Student: A phenylalanine on a helix of the target, PTS lactose/cellobiose transporter subunit IIA, meets several side chains of this starting nanobody.

The target is MENMEEISFNIITYSGQAKANVMAAIDASRKFTGDKAEIEALVTEARNHLKTAQESHFKVLSQYAKDQVNIIDPLYMHAEDQMMSAETFLDFANELIETNIALYELRGRLK

The nanobody is DVQLQASGGGSVQAGGSLRLSCVASQNVSTFEVLGWYRQVPGSQRERVALIFAGIIEYAGSVEGRFTISRDNAKNSIYLQMNNLKPEDSAVYYCRALNLQDYWGQGTQVTVSS

Backbone model:
């Protein structure tokens, strides 16, 4: 088994990086002026970071299933919580970004 | 960028106490993991104590003798080391992790018999 501490820390940092990019994308969407390029780049970067965390997570689950691991590892559990939080946050952020863009377009029509 | 400044090391006789400090350049409440590690020459760094998710974990060799804590107002984490033993001699490093993995520069602890 690879070093579980290092794997857990990698999942935490990539999940944090994804969340940071998502927050920046939401912020950009609140300031939207018609050009989606910055928003799309930030979301793509977030998704790439999250994918890296998910690949590490999958590797651990596969090894646990193979070895029939039944030990609780609180640090790894925390890492999974951070990854799940980032996944959920990205999903909601996409919806919020679409709403912010729609609001911009609506405000343009009300003038 | 985050900077971690470790201090408080020194020489002490066995049974003595030291308190290590680590000052961060940003609020320590923003980190997902805070900790102390130590390294003896020729060995890998080893975990001493971690704080994460409201939980504190200690290495078995230091449990009951060492206490990790943090002070958000001073942007600091601490390691109170009591009942020191010669095998506790090492360079001690603080660590903080959120978006990236940050290490302090280390502080030497030497425990003499």
């Amino acid at each position: 088994m690879e070093n579980m501490e290092e794997i857990s820390f990698n999942i935490i940092t990539y999940s944090g990086q994804a969340k940071a990019n998502v927050m920046a994308a939401i912020d950009a969407s609140r300031k939207f002026t018609g050009d989606k390029a910055e928003i799309e780049a930030l979301v793509t970067e977030a998704r790439n970071h999250l994918k890296t965390a998910q690949e590490s997570h999958f590797k651990v689950l596969s090894q646990y299933a193979k070895d029939q691991v039944n030990i609780i590892d609180p640090l790894y559990m925390h890492a999974e919580d951070q990854m799940m939080s980032a996944e959920t946050f990205l999903d909601f952020a996409n919806e919020l970004i679409e709403t912010n863009i729609a609001l911009y377009e609506l405000r343009g029509r009300l003038k | 960028d985050v900077q971690l400044q470790a201090s408080g090391g020194g020489s002490v006789q066995a049974g003595g106490s030291l308190r290590l400090s680590c000052v961060a350049s940003q609020n320590v409440s923003t980190f997902e993991v805070l900790g102390w590690y130590r390294q003896v020459p020729g060995s890998q760094r080893e975990r001493v104590a971690l704080i994460f998710a409201g939980i504190i974990e200690y290495a078995g060799s230091v449990e009951g003798r060492f206490t990790i804590s943090r002070d958000n107002a001073k942007n600091s984490i601490y390691l109170q080391m009591n009942n020191l033993k010669p095998e506790d001699s090492a360079v001690y490093y603080c660590r903080a992790l959120n978006l990236q993995d940050y290490w302090g520069q280390g502080t030497q602890v030497t425990v003499s018999s």

How should I read the results?

Tutor: Every structure and outcome here is a computational prediction, untested by experiment. That phenylalanine is the target's Phe9, with numbering sequential along each chain rather than by an antibody scheme. Each round alters the best design so far, the parent.

Student: The first round makes A53G in CDR2 and L97I in CDR3. Ala53 rests on the target's His78, and Leu97 on its Phe9, Ile12 and Thr13. What happens?

Tutor: The pair is predicted to be beneficial and is carried forward. Gly53 only grazes His78, while Ile97 keeps just Phe9. The contacts shrink, so they don't explain the gain.

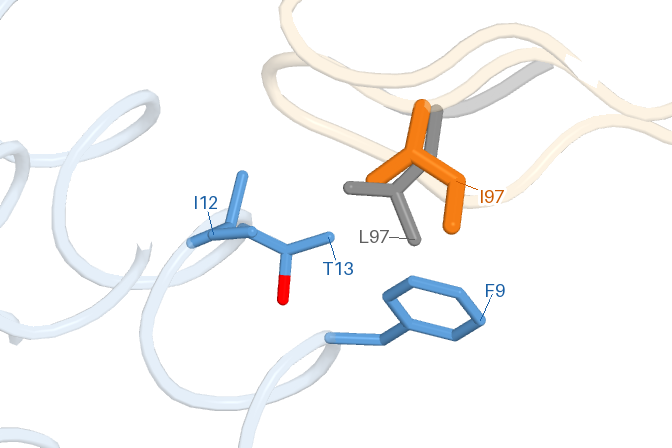
L97I beside Phe9, Ile12 and Thr13, with the old side chain gray, the new one orange and target residues blue. The close-ups each come from a single predicted structure, whose polar contacts are dashed; the description keeps to bonds found in a majority of the models.

Student: What about G53L and I97P, at those same positions facing the target's His78 and Phe9?

Tutor: The modelled interface deteriorates sharply, and no reliable pose emerges. Proline may distort the backbone beside Phe9, though the leucine could share the blame.

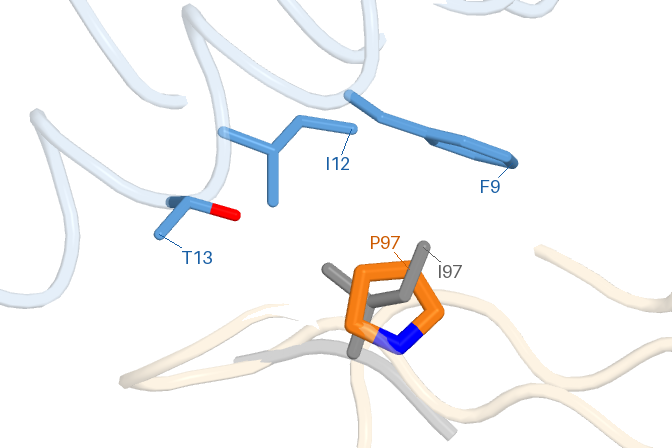
I97P near target Phe9, Ile12 and Thr13.

Student: Suppose G53L comes with Q100L? Gly53 skims the target's His78, and Gln100 its Thr13.

Tutor: That is predicted to be harmful. Leu53 settles against His78, and Leu100 brushes the target's Thr13 and Gln17. Perhaps the leucines add more greasy surface than they bury.

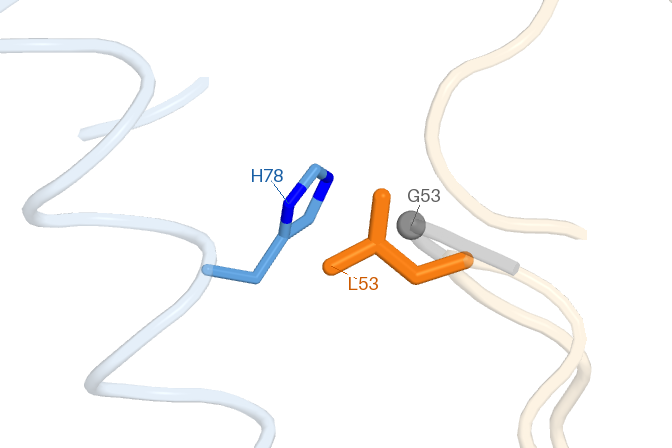
G53L beside target His78.

Student: Next are L50F and L99Y. Leu50 touches the target's Phe9, while Leu99 lies over its Gly16 and Gln17, with a backbone hydrogen bond to Gln17.

Tutor: Together they are predicted to be strongly deleterious. Tyr99 preserves those contacts, and Phe50 reaches the target's Glu5 and Leu75 as well as Phe9. The rings may crowd the interface, but the contacts show no clear cause.

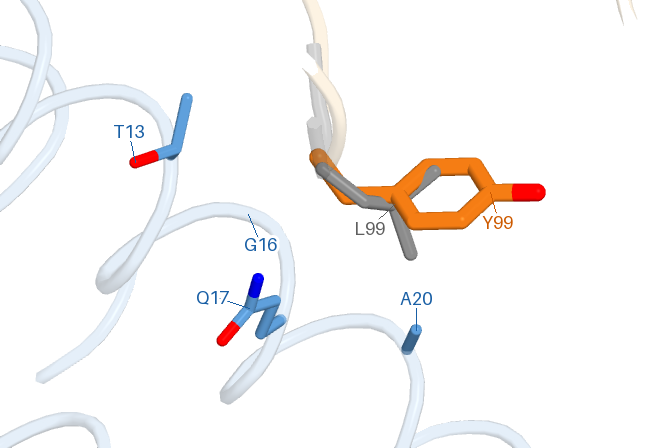
L99Y with target Thr13, Gly16, Gln17 and Ala20.

Student: How do V33Y and D101Y fare? Val33, in CDR1, sits against the target's Phe9, and Asp101 is near its similarly charged Glu6.

Tutor: The modelled interface deteriorates greatly, leaving the nanobody's placement uncertain. Removing a repulsion ought to help, so I suspect tyrosine is too large at position 33, although neither substitution is tested alone.

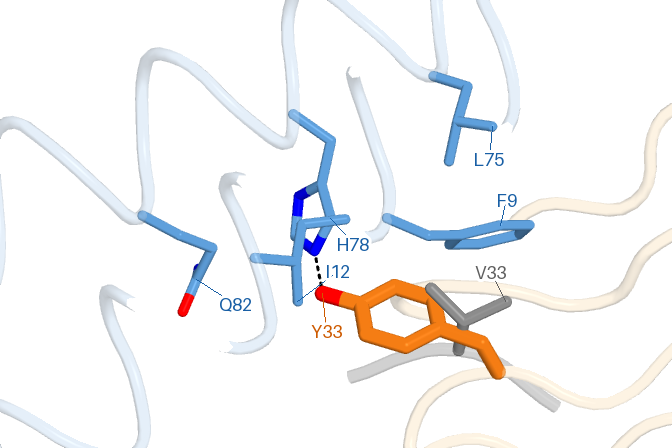
V33Y among target Phe9, Ile12, Leu75, His78 and Gln82.

Student: And F52V with R95Y? Phe52 covers the target's Pro74, Leu75 and His78. Arg95 forms salt bridges with its Glu5 and Glu6 and leans on Phe9.

Tutor: These are predicted to be very harmful, and the model finds no convincing arrangement. Valine offers less surface than phenylalanine and tyrosine lacks arginine's charge, so two anchors may weaken at once.

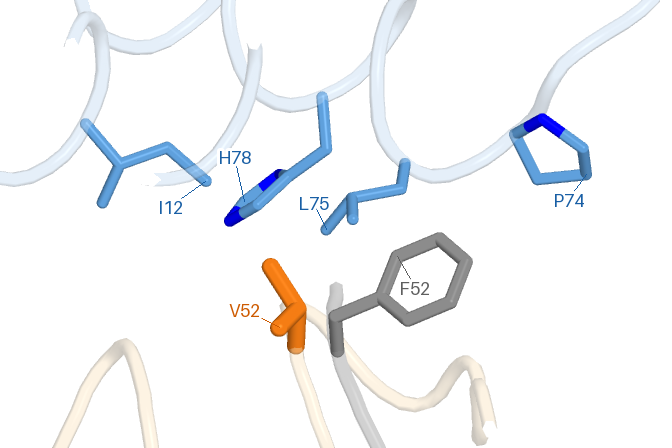
F52V facing target Ile12, Pro74, Leu75 and His78.

Student: R95P replaces that same salt-bridging arginine, and L99F the leucine over the target's Gly16 and Gln17. What follows?

Tutor: This round is predicted to be deleterious. Pro95 makes no lasting contact, while Phe99 keeps the leucine's. The binder's Val33 moves from Phe9 to Leu75 on the target, its Tyr37 picks up Phe9, and its Arg47 pairs with the target's Asp73. Those gains probably cannot repay the loss of Arg95's salt bridges.

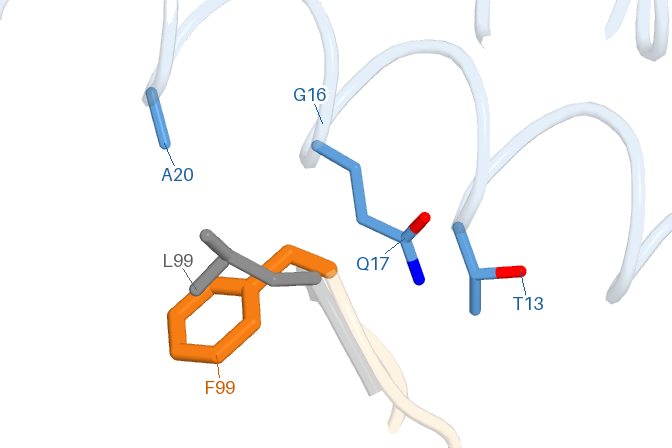
L99F alongside target Thr13, Gly16, Gln17 and Ala20.

Student: What of E32D and I55R? Glu32 contacts the target's Ile12 and Gln82 and hydrogen bonds to His78 and Gln82. Ile55 hardly reaches the target's Pro74.

Tutor: The modelled interface improves, and this becomes the parent. Asp32 loses the hydrogen bond to Gln82, keeps the other contacts and now nestles against His78. Arg55 touches Pro74 lightly. The shorter acid may fit more snugly, though arginine could also suit this acidic target.

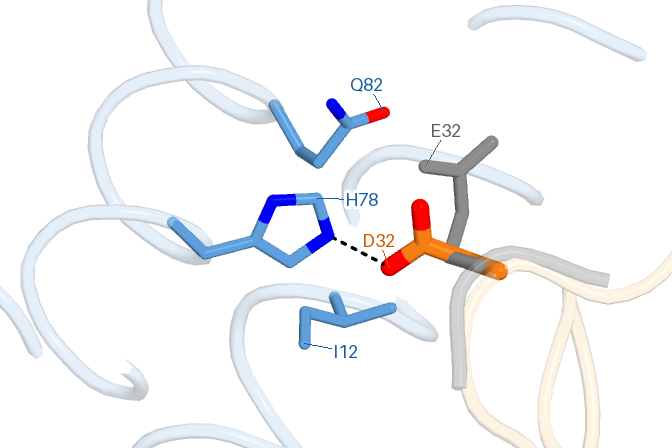
E32D next to target Ile12, His78 and Gln82.

Student: Then come I97F and D101F, where Ile97 meets the target's Phe9 and Asp101 neighbours its Glu6.

Tutor: The combination is predicted to be highly deleterious, with no dependable pose. One possibility is that the space beside Phe9 cannot take another ring.

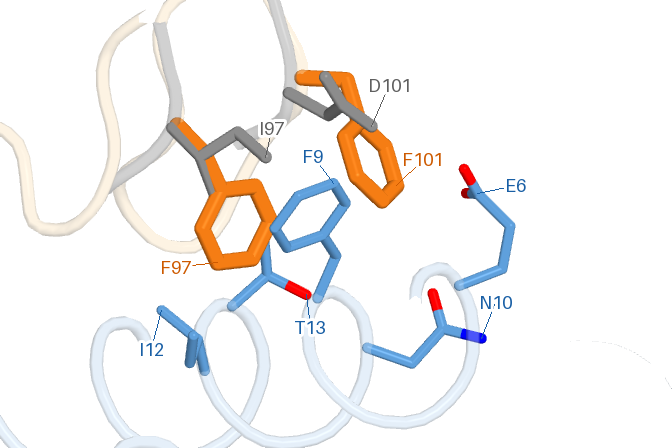
I97F and D101F laid onto the parent's pose, near target Glu6, Phe9 and Thr13.

Student: How about D32N and V33N? Asp32 sits among the target's Ile12, His78 and Gln82, and Val33 on its Phe9.

Tutor: They are predicted to be severely harmful, and the complex cannot be modelled with confidence. Sizes change little, so chemistry is the likelier cause: one substitution removes a charge, and the other puts a polar amide against a hydrophobic ring.

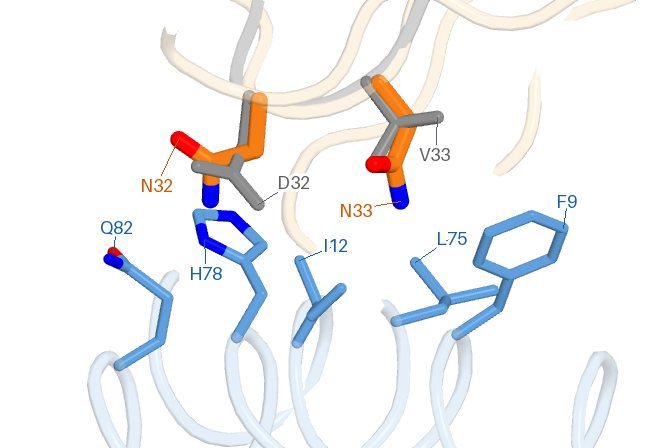
D32N and V33N laid onto the parent's pose, near target Phe9, Ile12, His78 and Gln82.

Student: Consider F52W with D101G. Phe52 spans the target's Pro74, Leu75 and His78, and Asp101 lies by its Glu6.

Tutor: Here the modelled interface deteriorates badly, with no trustworthy placement. Tryptophan might overfill the patch, or glycine might loosen CDR3. Every replacement of Asp101 so far accompanies a large loss, so it may support the loop despite its charge.

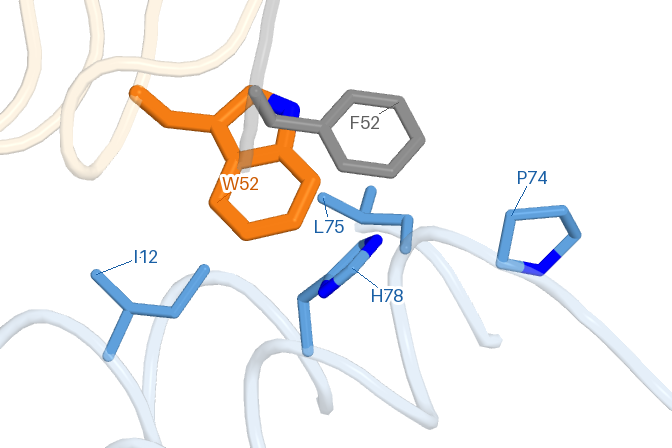
F52W against target Ile12, Pro74, Leu75 and His78.

Student: D32M and L50W change the acid bonded to the target's His78 and the leucine on its Phe9. What is the result?

Tutor: The pair is predicted to be very deleterious, and the pose is unresolved. Methionine is a poor stand-in for aspartate's hydrogen bonding, and tryptophan plausibly needs more room than position 50 offers.

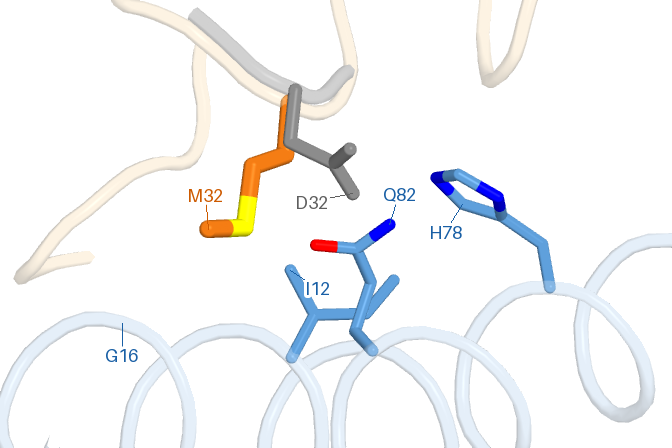
D32M with target Ile12, Gly16, His78 and Gln82.

Student: Leu50 and Ile97 both press on the target's Phe9. What do L50V and I97E do?

Tutor: They are predicted to do great harm, leaving no credible pose. Burying a charged glutamate beside a phenyl ring is likely costly, and valine may fall short of that ring.

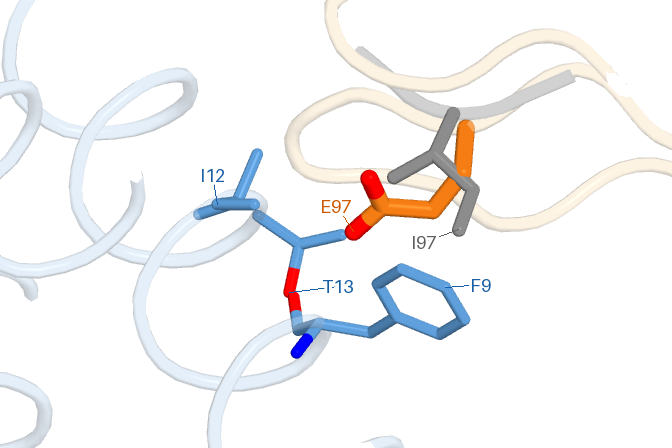
I97E laid onto the parent's pose, by target Phe9, Ile12 and Thr13.

Student: And V33W with E57W? Val33 contacts the target's Phe9, while Glu57 just brushes its Pro74.

Tutor: The modelled interface deteriorates steeply, and no clear docking emerges. This fits the idea that position 33 needs a small hydrophobic side chain, though Trp57 may contribute.

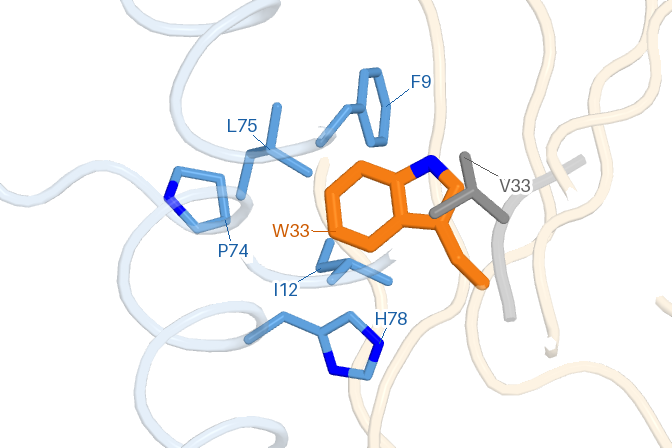
V33W amid target Phe9, Ile12, Pro74, Leu75 and His78.

Student: Now take L99M and Q100G. Leu99 lies across the target's Gly16 and Gln17, and Gln100 grazes its Thr13.

Tutor: These are predicted to be helpful, and both join the parent. Met99 keeps the leucine's contacts, including the backbone hydrogen bond, and extends to the target's Ala20. Gly100 still skims Thr13. Flexible methionine may follow the shallow helix surface better, or glycine may let the loop settle.

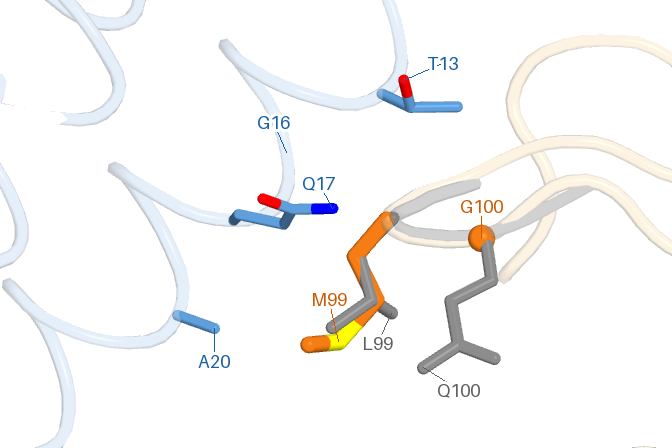
L99M and Q100G beside target Thr13, Gly16, Gln17 and Ala20.

Student: What about N98L and G100T? Asn98 lightly touches the target's Ile12 and Thr13, and Gly100 only Thr13.

Tutor: That pairing is predicted to be harmful. Both positions stay peripheral, with Leu98 also grazing the target's Gly16. The binder's Glu57 now rests on the target's Pro74, but Met99 loses its contact with Ala20, suggesting an unfavorable shift in the loop.

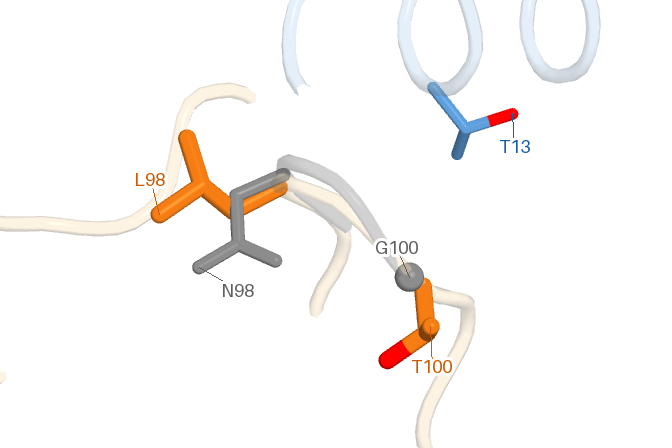
N98L and G100T near target Thr13.

Student: How do D32V and G53N turn out? Asp32 engages the target's Ile12, His78 and Gln82, and Gly53 scarcely meets His78.

Tutor: The modelled interface deteriorates a great deal. Val32 lies on the target's Ile12 and Thr13, while Asn53 hydrogen bonds to Gln82. That bond probably fails to replace aspartate's hold on His78.

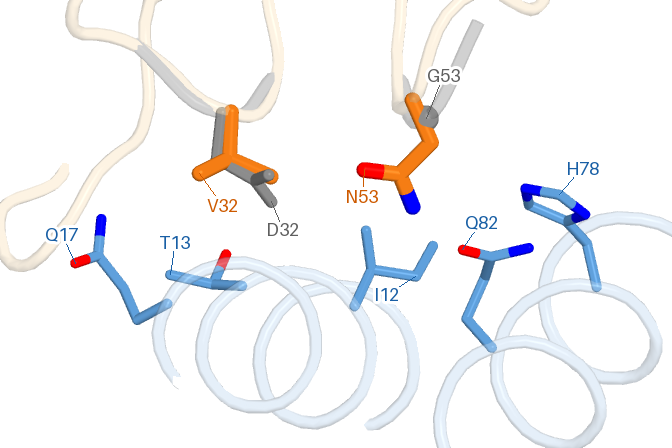
D32V and G53N with the parent laid onto the new pose, near target Ile12, Thr13, His78 and Gln82.

Student: And D32F with F52T? Both old residues touch the target's His78, with Asp32 also on Ile12 and Gln82, and Phe52 on Pro74 and Leu75.

Tutor: The substitutions are predicted to be deleterious. Phe32 moves to the target's Thr13, Gly16 and Gln17, while Thr52 contacts Ile12 and hydrogen bonds to His78. The binder's Arg55 also bonds to His78, but its Met99 loses Gly16 and the backbone bond to Gln17. The new ring seems to intrude where CDR3 normally sits.

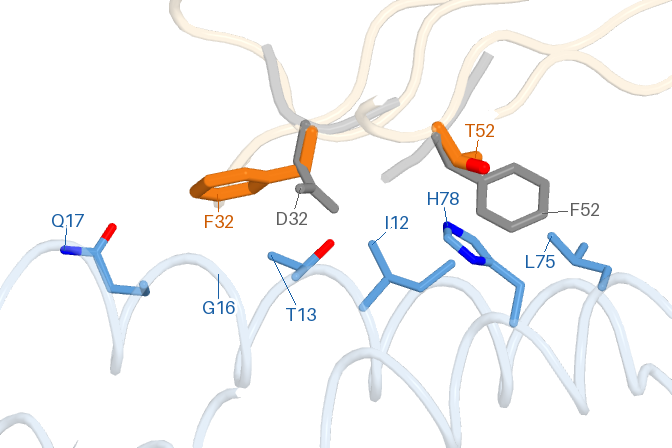
D32F and F52T with the parent laid onto the new pose, near target Ile12, Gly16, Gln17 and His78.

Student: Which design comes out best overall?

Tutor: The one carrying E32D, A53G, I55R, L97I, L99M and Q100G. It is predicted to be far better than the start, with moderate confidence in its interface.

Its sequence is DVQLQASGGGSVQAGGSLRLSCVASQNVSTFDVLGWYRQVPGSQRERVALIFGGRIEYAGSVEGRFTISRDNAKNSIYLQMNNLKPEDSAVYYCRAINMGDYWGQGTQVTVSS

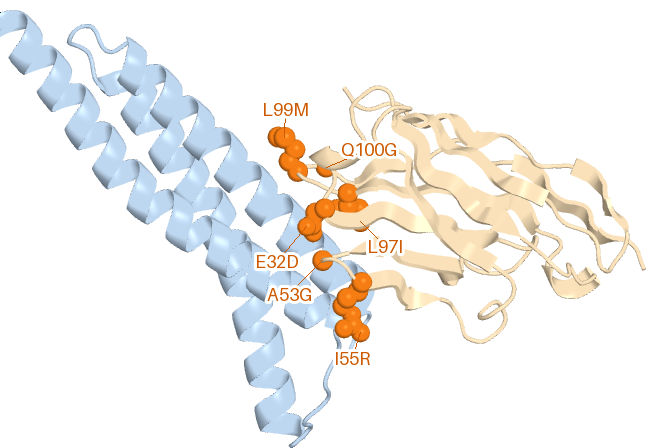
The whole final complex, with the target pale blue, the binder pale orange and side chains that differ from the start as orange spheres.

Student: So what does this target want from a binder?

Tutor: The predictions favor modest aliphatic side chains around the target's Phe9, supplied by the binder's Val33, Leu50 and Ile97. The target's Glu5 and Glu6 suit positive partners: the binder's Arg95 bridges both, while its Arg47 and Tyr37 hold Glu5. At the target's His78, the preference is for a short acid at binder position 32, glycine at 53 and phenylalanine at 52, whose ring also covers Pro74 and Leu75. A flexible Met99 on the binder suits the target's Gly16, Gln17 and Ala20.

Because the substitutions come in pairs, individual preferences remain inferences. Still, the predictions argue against bulky rings or polar groups at binder positions 33 and 97, rings at 50, proline in CDR3, and giving up the acid at 32, Phe52, Arg95 or Asp101.